A tryptophan on the very short patch repair protein of Actinomycetes anchors the site studied here, touched by framework residues and all three CDR loops of a starting nanobody. All structures and binding effects below are computed, not measured in a laboratory.

Target: METQRRKDTAPEVALRKILFAEGLRYRVNYKVPGAPHRTIDIAFPGRRVAVFIDGCFWHGCPEHGVAPKHNSQWWATKLAKNRQRDIETTALLKSQGWTVLRFWEHEDLDEETARVKSVIANR

Starting nanobody: EVQLVESGGGLVQPGRSLTLSCAASGFLSDDAILGWYRQAPGKQRELVAAILDGFTFYADSVKGRFTISRDNAKNSIYLQMNSLRPEDTALYYCAAKGPKRSGSYWGQGTQVTVSS

The two are predicted to dock like this:
């Protein structure tokens, strides 16, 4: 039985459903031009808008990122590699003329939607 | 492309056990971070457990009661949940973060309800 609000679904899926209902056409898991092993979570290629939904644990969210107590150095190293990869991907996309939006999975869905719509309208 | 499908949720009494399974379809590299999240009504989604390269992480609220494991041959991860409490009631999501994309792959979730 499914009676849950949109906020109770996976963050990326919840955002995609709202964008689709608003009539916006996007691609998912879109390969980054020039970097075939990297992908954009939600892409608007015609407008060169890239949207990423970052998990708080995986990407070191300032509010919810917590270093594990056990194996802390090992986890810190692995998570730092993810953050560095995010920085490099953003820089690459910007160098190709993309507007890059990055949201934490905890951010308000209505605010995320408004920002995406604003960026699309200005491109 | 990776799809994640959770199973094993249900209604159980406090103190009982439940095993969640998550089957991945598509390629999922050995260095992917795999995990379980949960979201209770009115609460933010929280990470419950994660595994990478044999190393594990557990939220304090489940440490000692829950065990995450990975079966590479079946391309699956599991969450063994023991000594369940009413506060464990939530929609449980499987998630995977590979080295190549910034976002995670997410399953659709499986409901766990712990109630008398």
């Amino acid at each position: 039985m499914e009676t849950q609000r949109r906020k109770d679904t996976a963050p990326e899926v919840a955002l995609r459903k709202i964008l689709f209902a608003e009539g916006l056409r996007y691609r998912v898991n879109y390969k980054v031009p020039g970097a075939p092993h990297r992908t954009i979570d939600i892409a608007f290629p015609g407008r060169r808008v890239a949207v990423f939904i970052d998990g708080c644990f995986w990407h070191g969210c300032p509010e919810h990122g917590v270093a594990p107590k056990h194996n802390s150095q090992w986890w810190a190293t692995k998570l730092a590699k993810n953050r560095q990869r995010d920085i490099e991907t953003t820089a690459l996309l910007k160098s190709q003329g993309w507007t890059v939006l990055r949201f934490w999975e905890h951010e308000d869905l209505d605010e995320e939607t408004a920002r995406v719509k604003s960026v699309i309208a200005n491109r | 492309e990776v799809q994640l499908v959770e199973s094993g949720g249900g209604l159980v009494q406090p103190g009982r056990s439940l095993t969640l399974s998550c089957a991945a379809s598509g390629f999922l590299s050995d260095d992917a971070i795999l995990g379980w999240y949960r979201q209770a009504p009115g609460k933010q989604r929280e990470l419950v457990a994660a595994i990478l390269d044999g190393f594990t992480f557990y939220a304090d609220s489940v440490k000692g009661r829950f065990t995450i494991s990975r079966d590479n041959a079946k391309n699956s991860i599991y969450l063994q949940m023991n000594s369940l409490r009413p506060e464990d009631t939530a929609l449980y999501y499987c998630a995977a973060k590979g080295p190549k994309r910034s976002g995670s792959y997410w399953g659709q979730g499986t409901q766990v309800t712990v109630s008398s």

That tryptophan is target Trp58. Numbering runs sequentially along each chain rather than by an antibody scheme. Every mutation is in the binder, and each mutant is made from, and compared with, the best design so far.

Q: Binder Phe57, in CDR2, rests against the target's Phe57, Pro68 and Trp75. Does Phe57Leu weaken binding?

A: No, it is predicted to strengthen it, and the mutation is kept. Leucine touches the same partners, while binder Leu47 gains contact with target Val66. A smaller hydrophobic side chain may let the surfaces settle together.

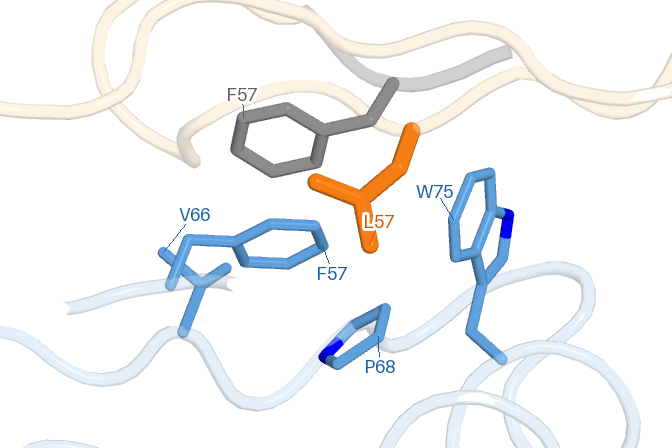
Phe57Leu, with the old side chain gray, the new one orange, and target Phe57, Val66, Pro68 and Trp75 blue. Each close-up shows one of several predicted models, with close polar atoms joined by dashes; the description keeps to bonds found in a majority of the models.

Q: Leu57 now covers that patch, and CDR3's Ser102 hydrogen-bonds to target Asp41, Asp54, His59 and Arg102. What's the likely effect of Leu57Tyr/Ser102Arg?

A: A large predicted loss, with no reliable binding pose. Either larger side chain could crowd its site, but this pair cannot separate their effects.

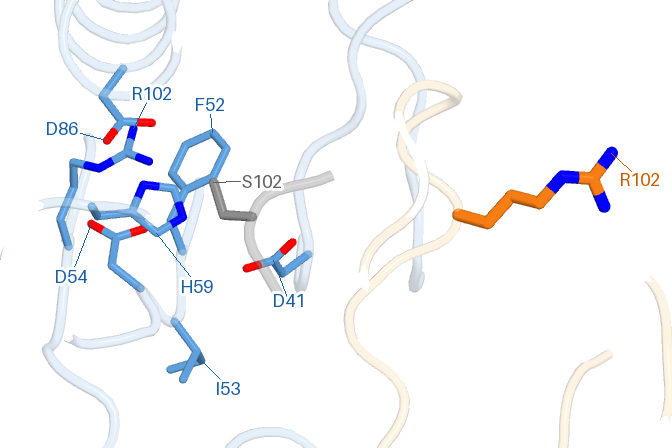
Ser102Arg laid onto the earlier pose, among target Asp41, Phe52, Asp54, His59 and Arg102.

Q: CDR2's Leu52 lies against Trp74, Trp75 and Lys78 on a target helix. Would Leu52Trp improve, impair or maintain binding?

A: It is expected to impair binding severely, and no convincing complex forms. The bulky indole probably cannot fit against the helix.

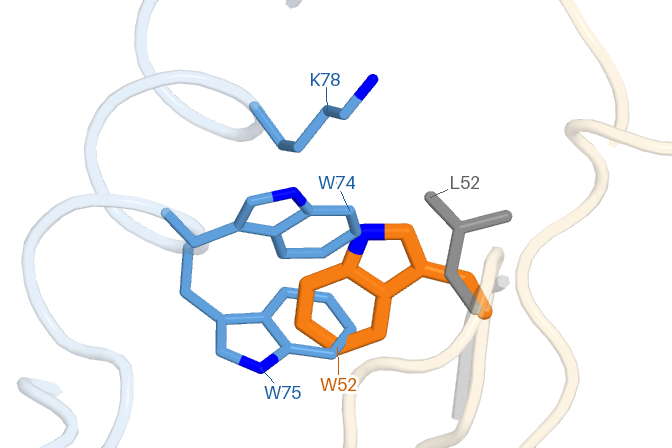
Leu52Trp laid onto the earlier pose, beside target Trp74, Trp75 and Lys78.

Q: Does Leu57Tyr alone, at the contact with target Phe57, Pro68 and Trp75, weaken binding?

A: Yes, predicted binding falls sharply, leaving no dependable pose. Since phenylalanine can occupy this position, tyrosine's added hydroxyl may be too long or too polar for the patch.

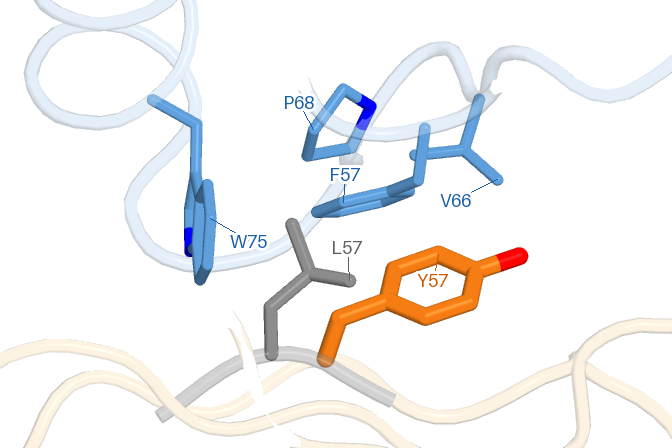
Leu57Tyr beside target Phe57, Val66, Pro68 and Trp75.

Q: What's the likely effect of Leu57Gly, which removes the side chain touching those same target residues?

A: A large computed loss, again without a trustworthy pose. Glycine presumably leaves the hydrophobic patch uncovered and may loosen the backbone.

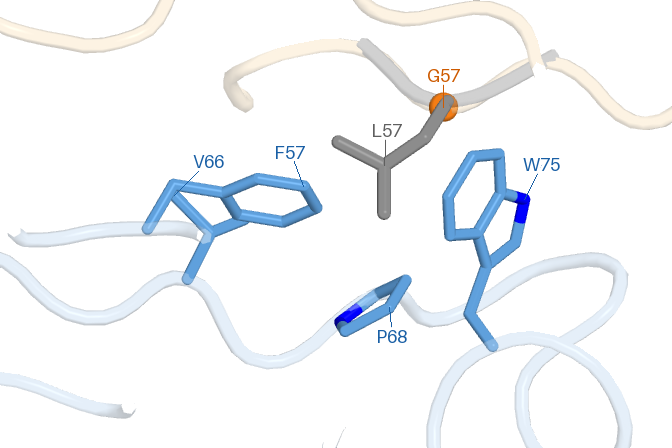
Leu57Gly laid onto the earlier pose, near target Phe57, Val66, Pro68 and Trp75.

Q: CDR2's Phe55 touches target Asn71, Trp74 and Trp75. Would Phe55His improve, impair or maintain binding?

A: It improves predicted binding and is carried forward. Histidine stays against both tryptophans and adds a hydrogen bond to Trp74. Either that bond or the smaller ring could be responsible.

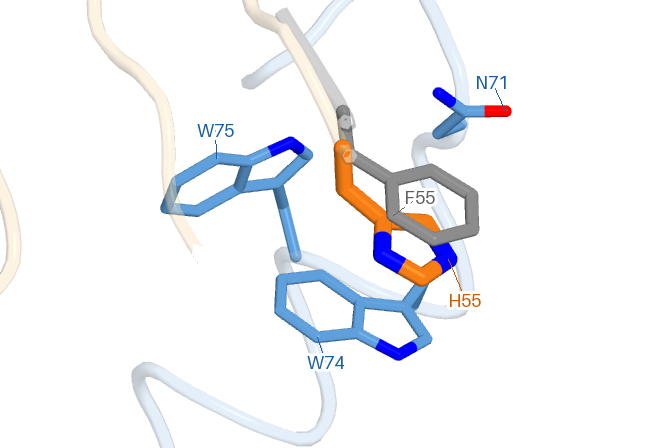
Phe55His beside target Asn71, Trp74 and Trp75.

Q: CDR3's Lys100 leans on target His37 and pairs its backbone with target Thr39. Does Lys100Tyr weaken binding?

A: Yes, in the model it does. Tyrosine lies against target Arg85 instead, the Thr39 bonds disappear, and binder Arg101 lets go of target Asn29. Accommodating the ring may pull the loop out of register.

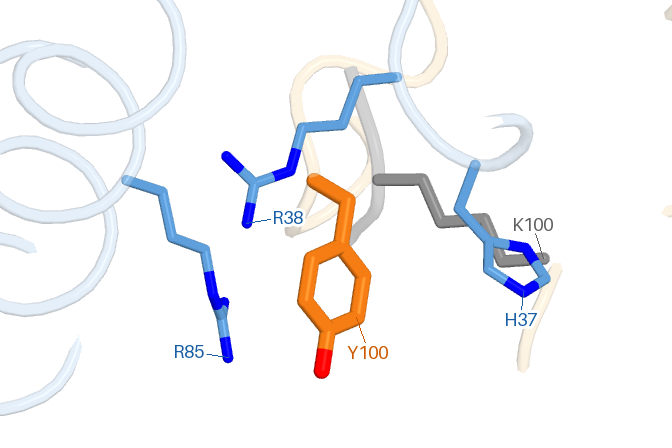
Lys100Tyr, with the old binder laid onto the new pose, near target His37, Arg38 and Arg85.

Q: In CDR3, Gly98 has no lasting target contact, while Pro99's backbone hydrogen-bonds to target Arg85. What's the likely effect of Gly98Leu/Pro99Asp?

A: A predicted gain, and both mutations stay. Asp99 keeps the backbone bond and adds salt bridges to target Lys78 and Arg85, while Leu98 finds no steady partner. Charge pairing is a plausible reason, though neither mutation is tested alone.

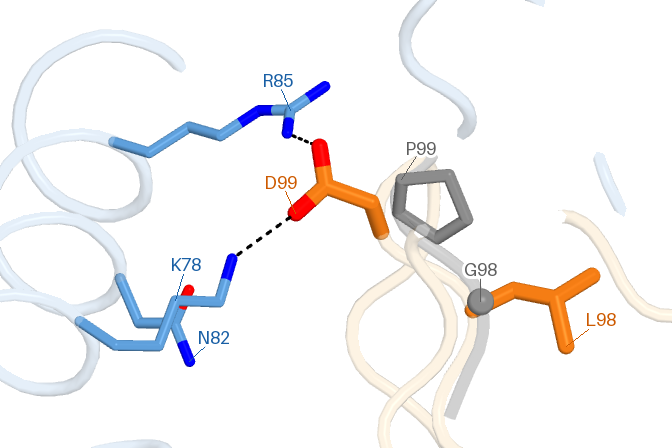
Gly98Leu/Pro99Asp near target Lys78, Asn82 and Arg85.

Q: Would Leu52Lys, at the contact with target Trp74, Trp75 and Lys78, improve, impair or maintain binding?

A: It greatly impairs modelled binding, and no credible pose emerges. A positive charge probably suits neither this largely hydrophobic contact nor the neighboring target Lys78.

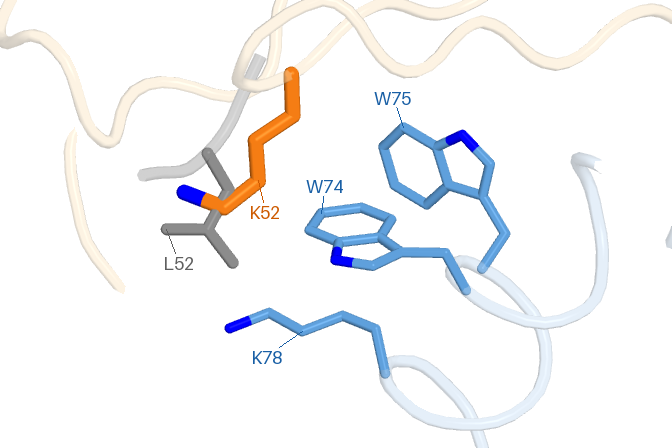
Leu52Lys beside target Trp74, Trp75 and Lys78.

Q: The backbone of CDR3's Gly103 hydrogen-bonds to target Asp41 and Ile53. Does Gly103Lys weaken binding?

A: Yes, by a wide computed margin. Lysine touches target Asn29, but both bonds vanish, and binder Tyr37, Leu47 and Ala50 lose contacts with target Trp58. The loop's close approach seems to leave no room for a side chain.

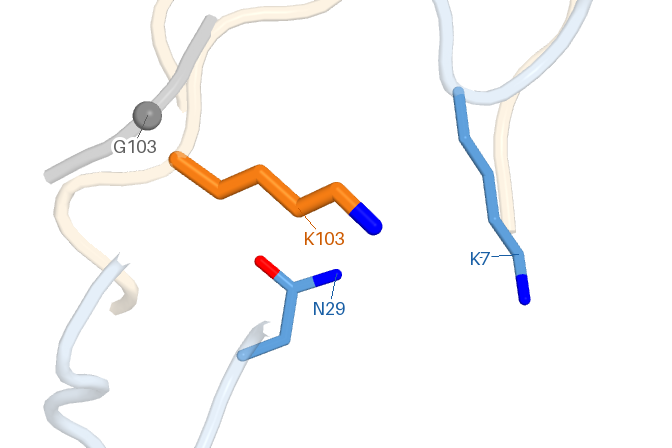
Gly103Lys, with the old binder laid onto the new pose, near target Lys7 and Asn29.

Q: Binder His55 hydrogen-bonds to target Trp74 and touches Trp75. What's the likely effect of reverting it with His55Phe?

A: A large predicted loss. Phenylalanine contacts target Asn71 and Trp74 without the hydrogen bond, the binder shifts, and several contacts with target Trp58 go. The larger ring may fit this version of the interface poorly.

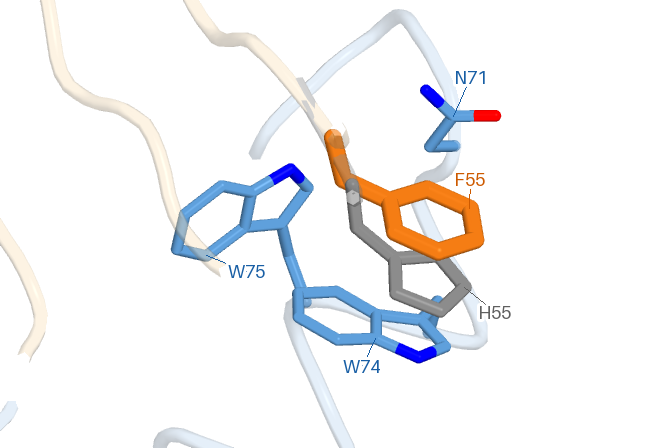
His55Phe beside target Asn71, Trp74 and Trp75.

Q: Would His55Val, against the same two target tryptophans, improve, impair or maintain binding?

A: It roughly maintains predicted binding, so His55 stays. Valine touches target Asn71, Trp74 and Trp75, and binder Asp60 gains a salt bridge to target Lys69. The histidine's hydrogen bond thus looks dispensable: modest size may matter more, or the new contacts may compensate.

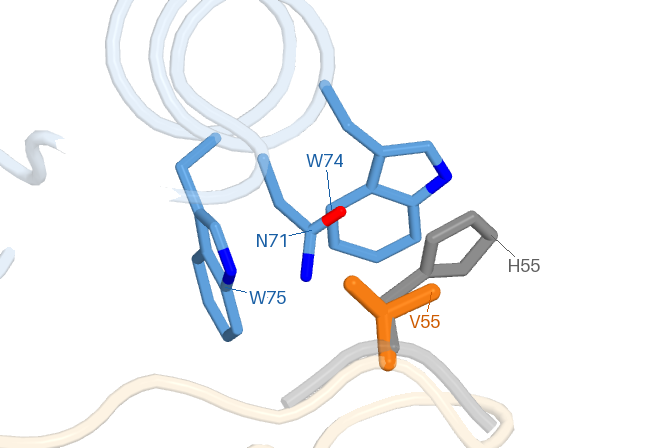
His55Val beside target Asn71, Trp74 and Trp75.

Q: Binder Ser102 sits against target Phe52 and hydrogen-bonds to target Asp41, Asp54, His59 and Arg102. Does Ser102Asp weaken binding?

A: Yes, the predicted loss is large. Aspartate still touches Phe52, but the hydrogen bonds are gone and the binder moves. Its charge lands near target Asp86, suggesting repulsion in an already acidic pocket.

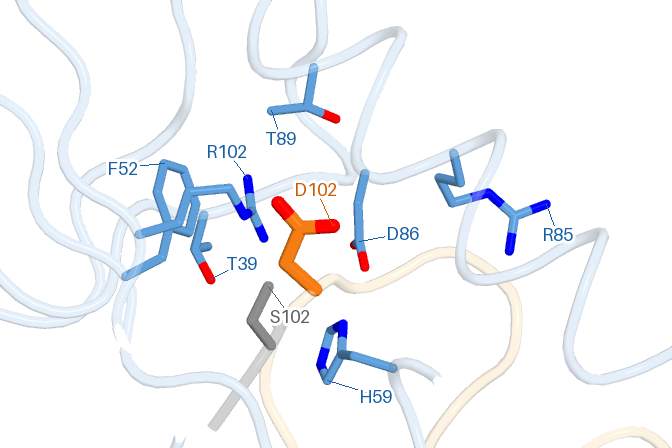
Ser102Asp among target Phe52, His59, Arg85, Asp86 and Arg102.

Q: Binder Lys100 bonds through its backbone to target Thr39, as Gly103 does to target Asp41 and Ile53. What's the likely effect of Lys100Tyr/Gly103Arg?

A: A steep drop in computed binding, with an altered pose. Tyr100 meets target His59, Asn82, Arg85 and Asp86, while Arg103 touches target Glu12 and Asn29, close to the like-charged target Arg5. These contacts apparently cannot replace the lost backbone bonds, though each mutation's share is uncertain.

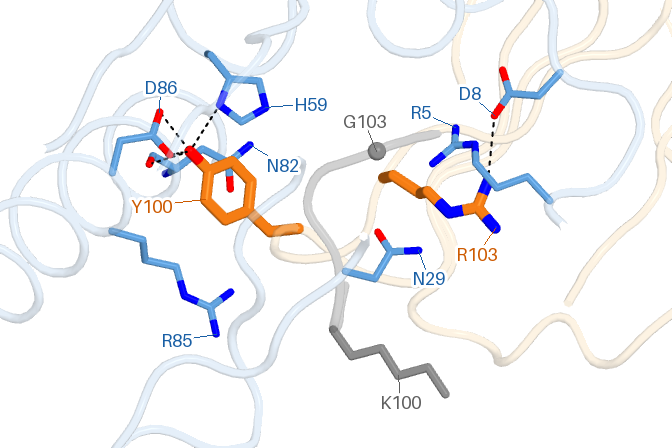
Lys100Tyr/Gly103Arg, with the old binder laid onto the new pose, near target Arg5, Asn29, His59, Arg85 and Asp86.

Q: Binder Leu52 meets target Trp74, Trp75 and Lys78, and Ser102 fills the pocket by target Phe52 and Asp54. Would Leu52Trp/Ser102Phe improve, impair or maintain binding?

A: It is predicted to impair binding heavily, with no reliable pose. Leu52Trp has that effect alone in an earlier design, so the cost of Ser102Phe is unknown, although crowding is plausible.

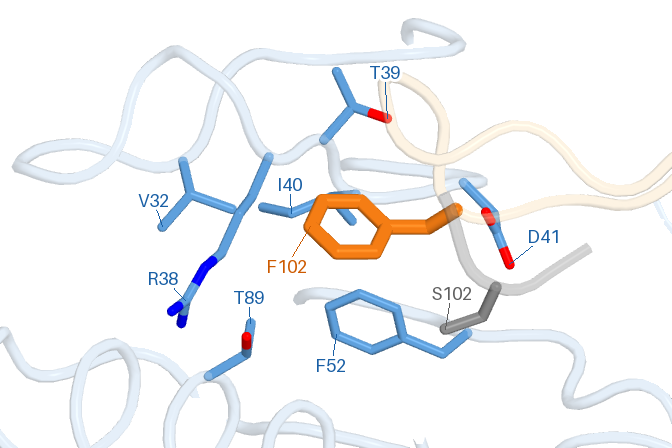
Ser102Phe laid onto the earlier pose, near target Arg38, Thr39, Asp41 and Phe52.

Q: Does Ser102Thr, which adds a methyl group amid the bonds to target Asp41, Asp54, His59 and Arg102, weaken binding?

A: Yes, it is expected to. Threonine hydrogen-bonds to target Asp41, Asp54 and Gly55 but not to target Arg102, and binder Gly103 loses its bond to Asp41. Even one methyl seems enough to rearrange this network.

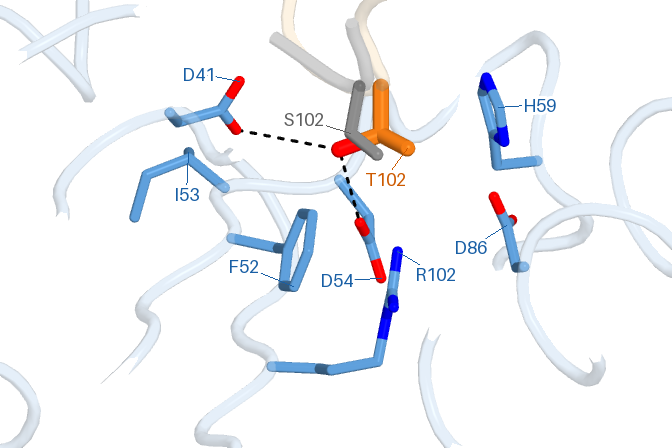
Ser102Thr among target Asp41, Phe52, Asp54, His59 and Arg102.

The best design overall carries Phe55His/Phe57Leu/Gly98Leu/Pro99Asp. Its predicted binding is far better than the start's, and its interface is modelled with moderate confidence.

Final nanobody: EVQLVESGGGLVQPGRSLTLSCAASGFLSDDAILGWYRQAPGKQRELVAAILDGHTLYADSVKGRFTISRDNAKNSIYLQMNSLRPEDTALYYCAAKLDKRSGSYWGQGTQVTVSS

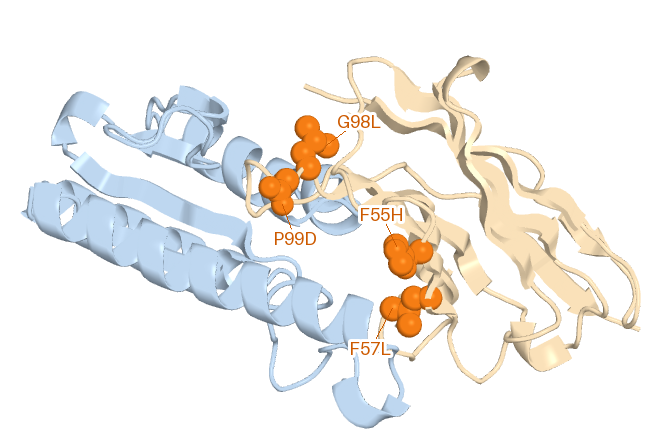
The final complex, with the target pale blue, the binder pale orange and the side chains that differ from the start as orange spheres.

The predictions favor a binder that surrounds target Trp58 with Ile33, Tyr37, Leu47, Ala50, Leu57 and Lys97, and meets target Trp74 and Trp75 with medium-sized CDR2 side chains. That means leucine at binder positions 52 and 57, and histidine or valine rather than phenylalanine at 55. Tryptophan or lysine at 52, and tyrosine or glycine at 57, are strongly disfavored.

In CDR3, they favor Asp99, tested only with Leu98, facing target Lys78 and Arg85. Binder Lys100 holds its backbone against target Thr39, and Arg101, never varied here, pairs with target Glu12 and Asp41. The loop then needs a small, neutral serine at 102 and a glycine at 103. Avoid tyrosine at 100, added bulk or negative charge at 102, and long basic side chains at 103, all of which appear to disturb the loop's hydrogen bonds to the target.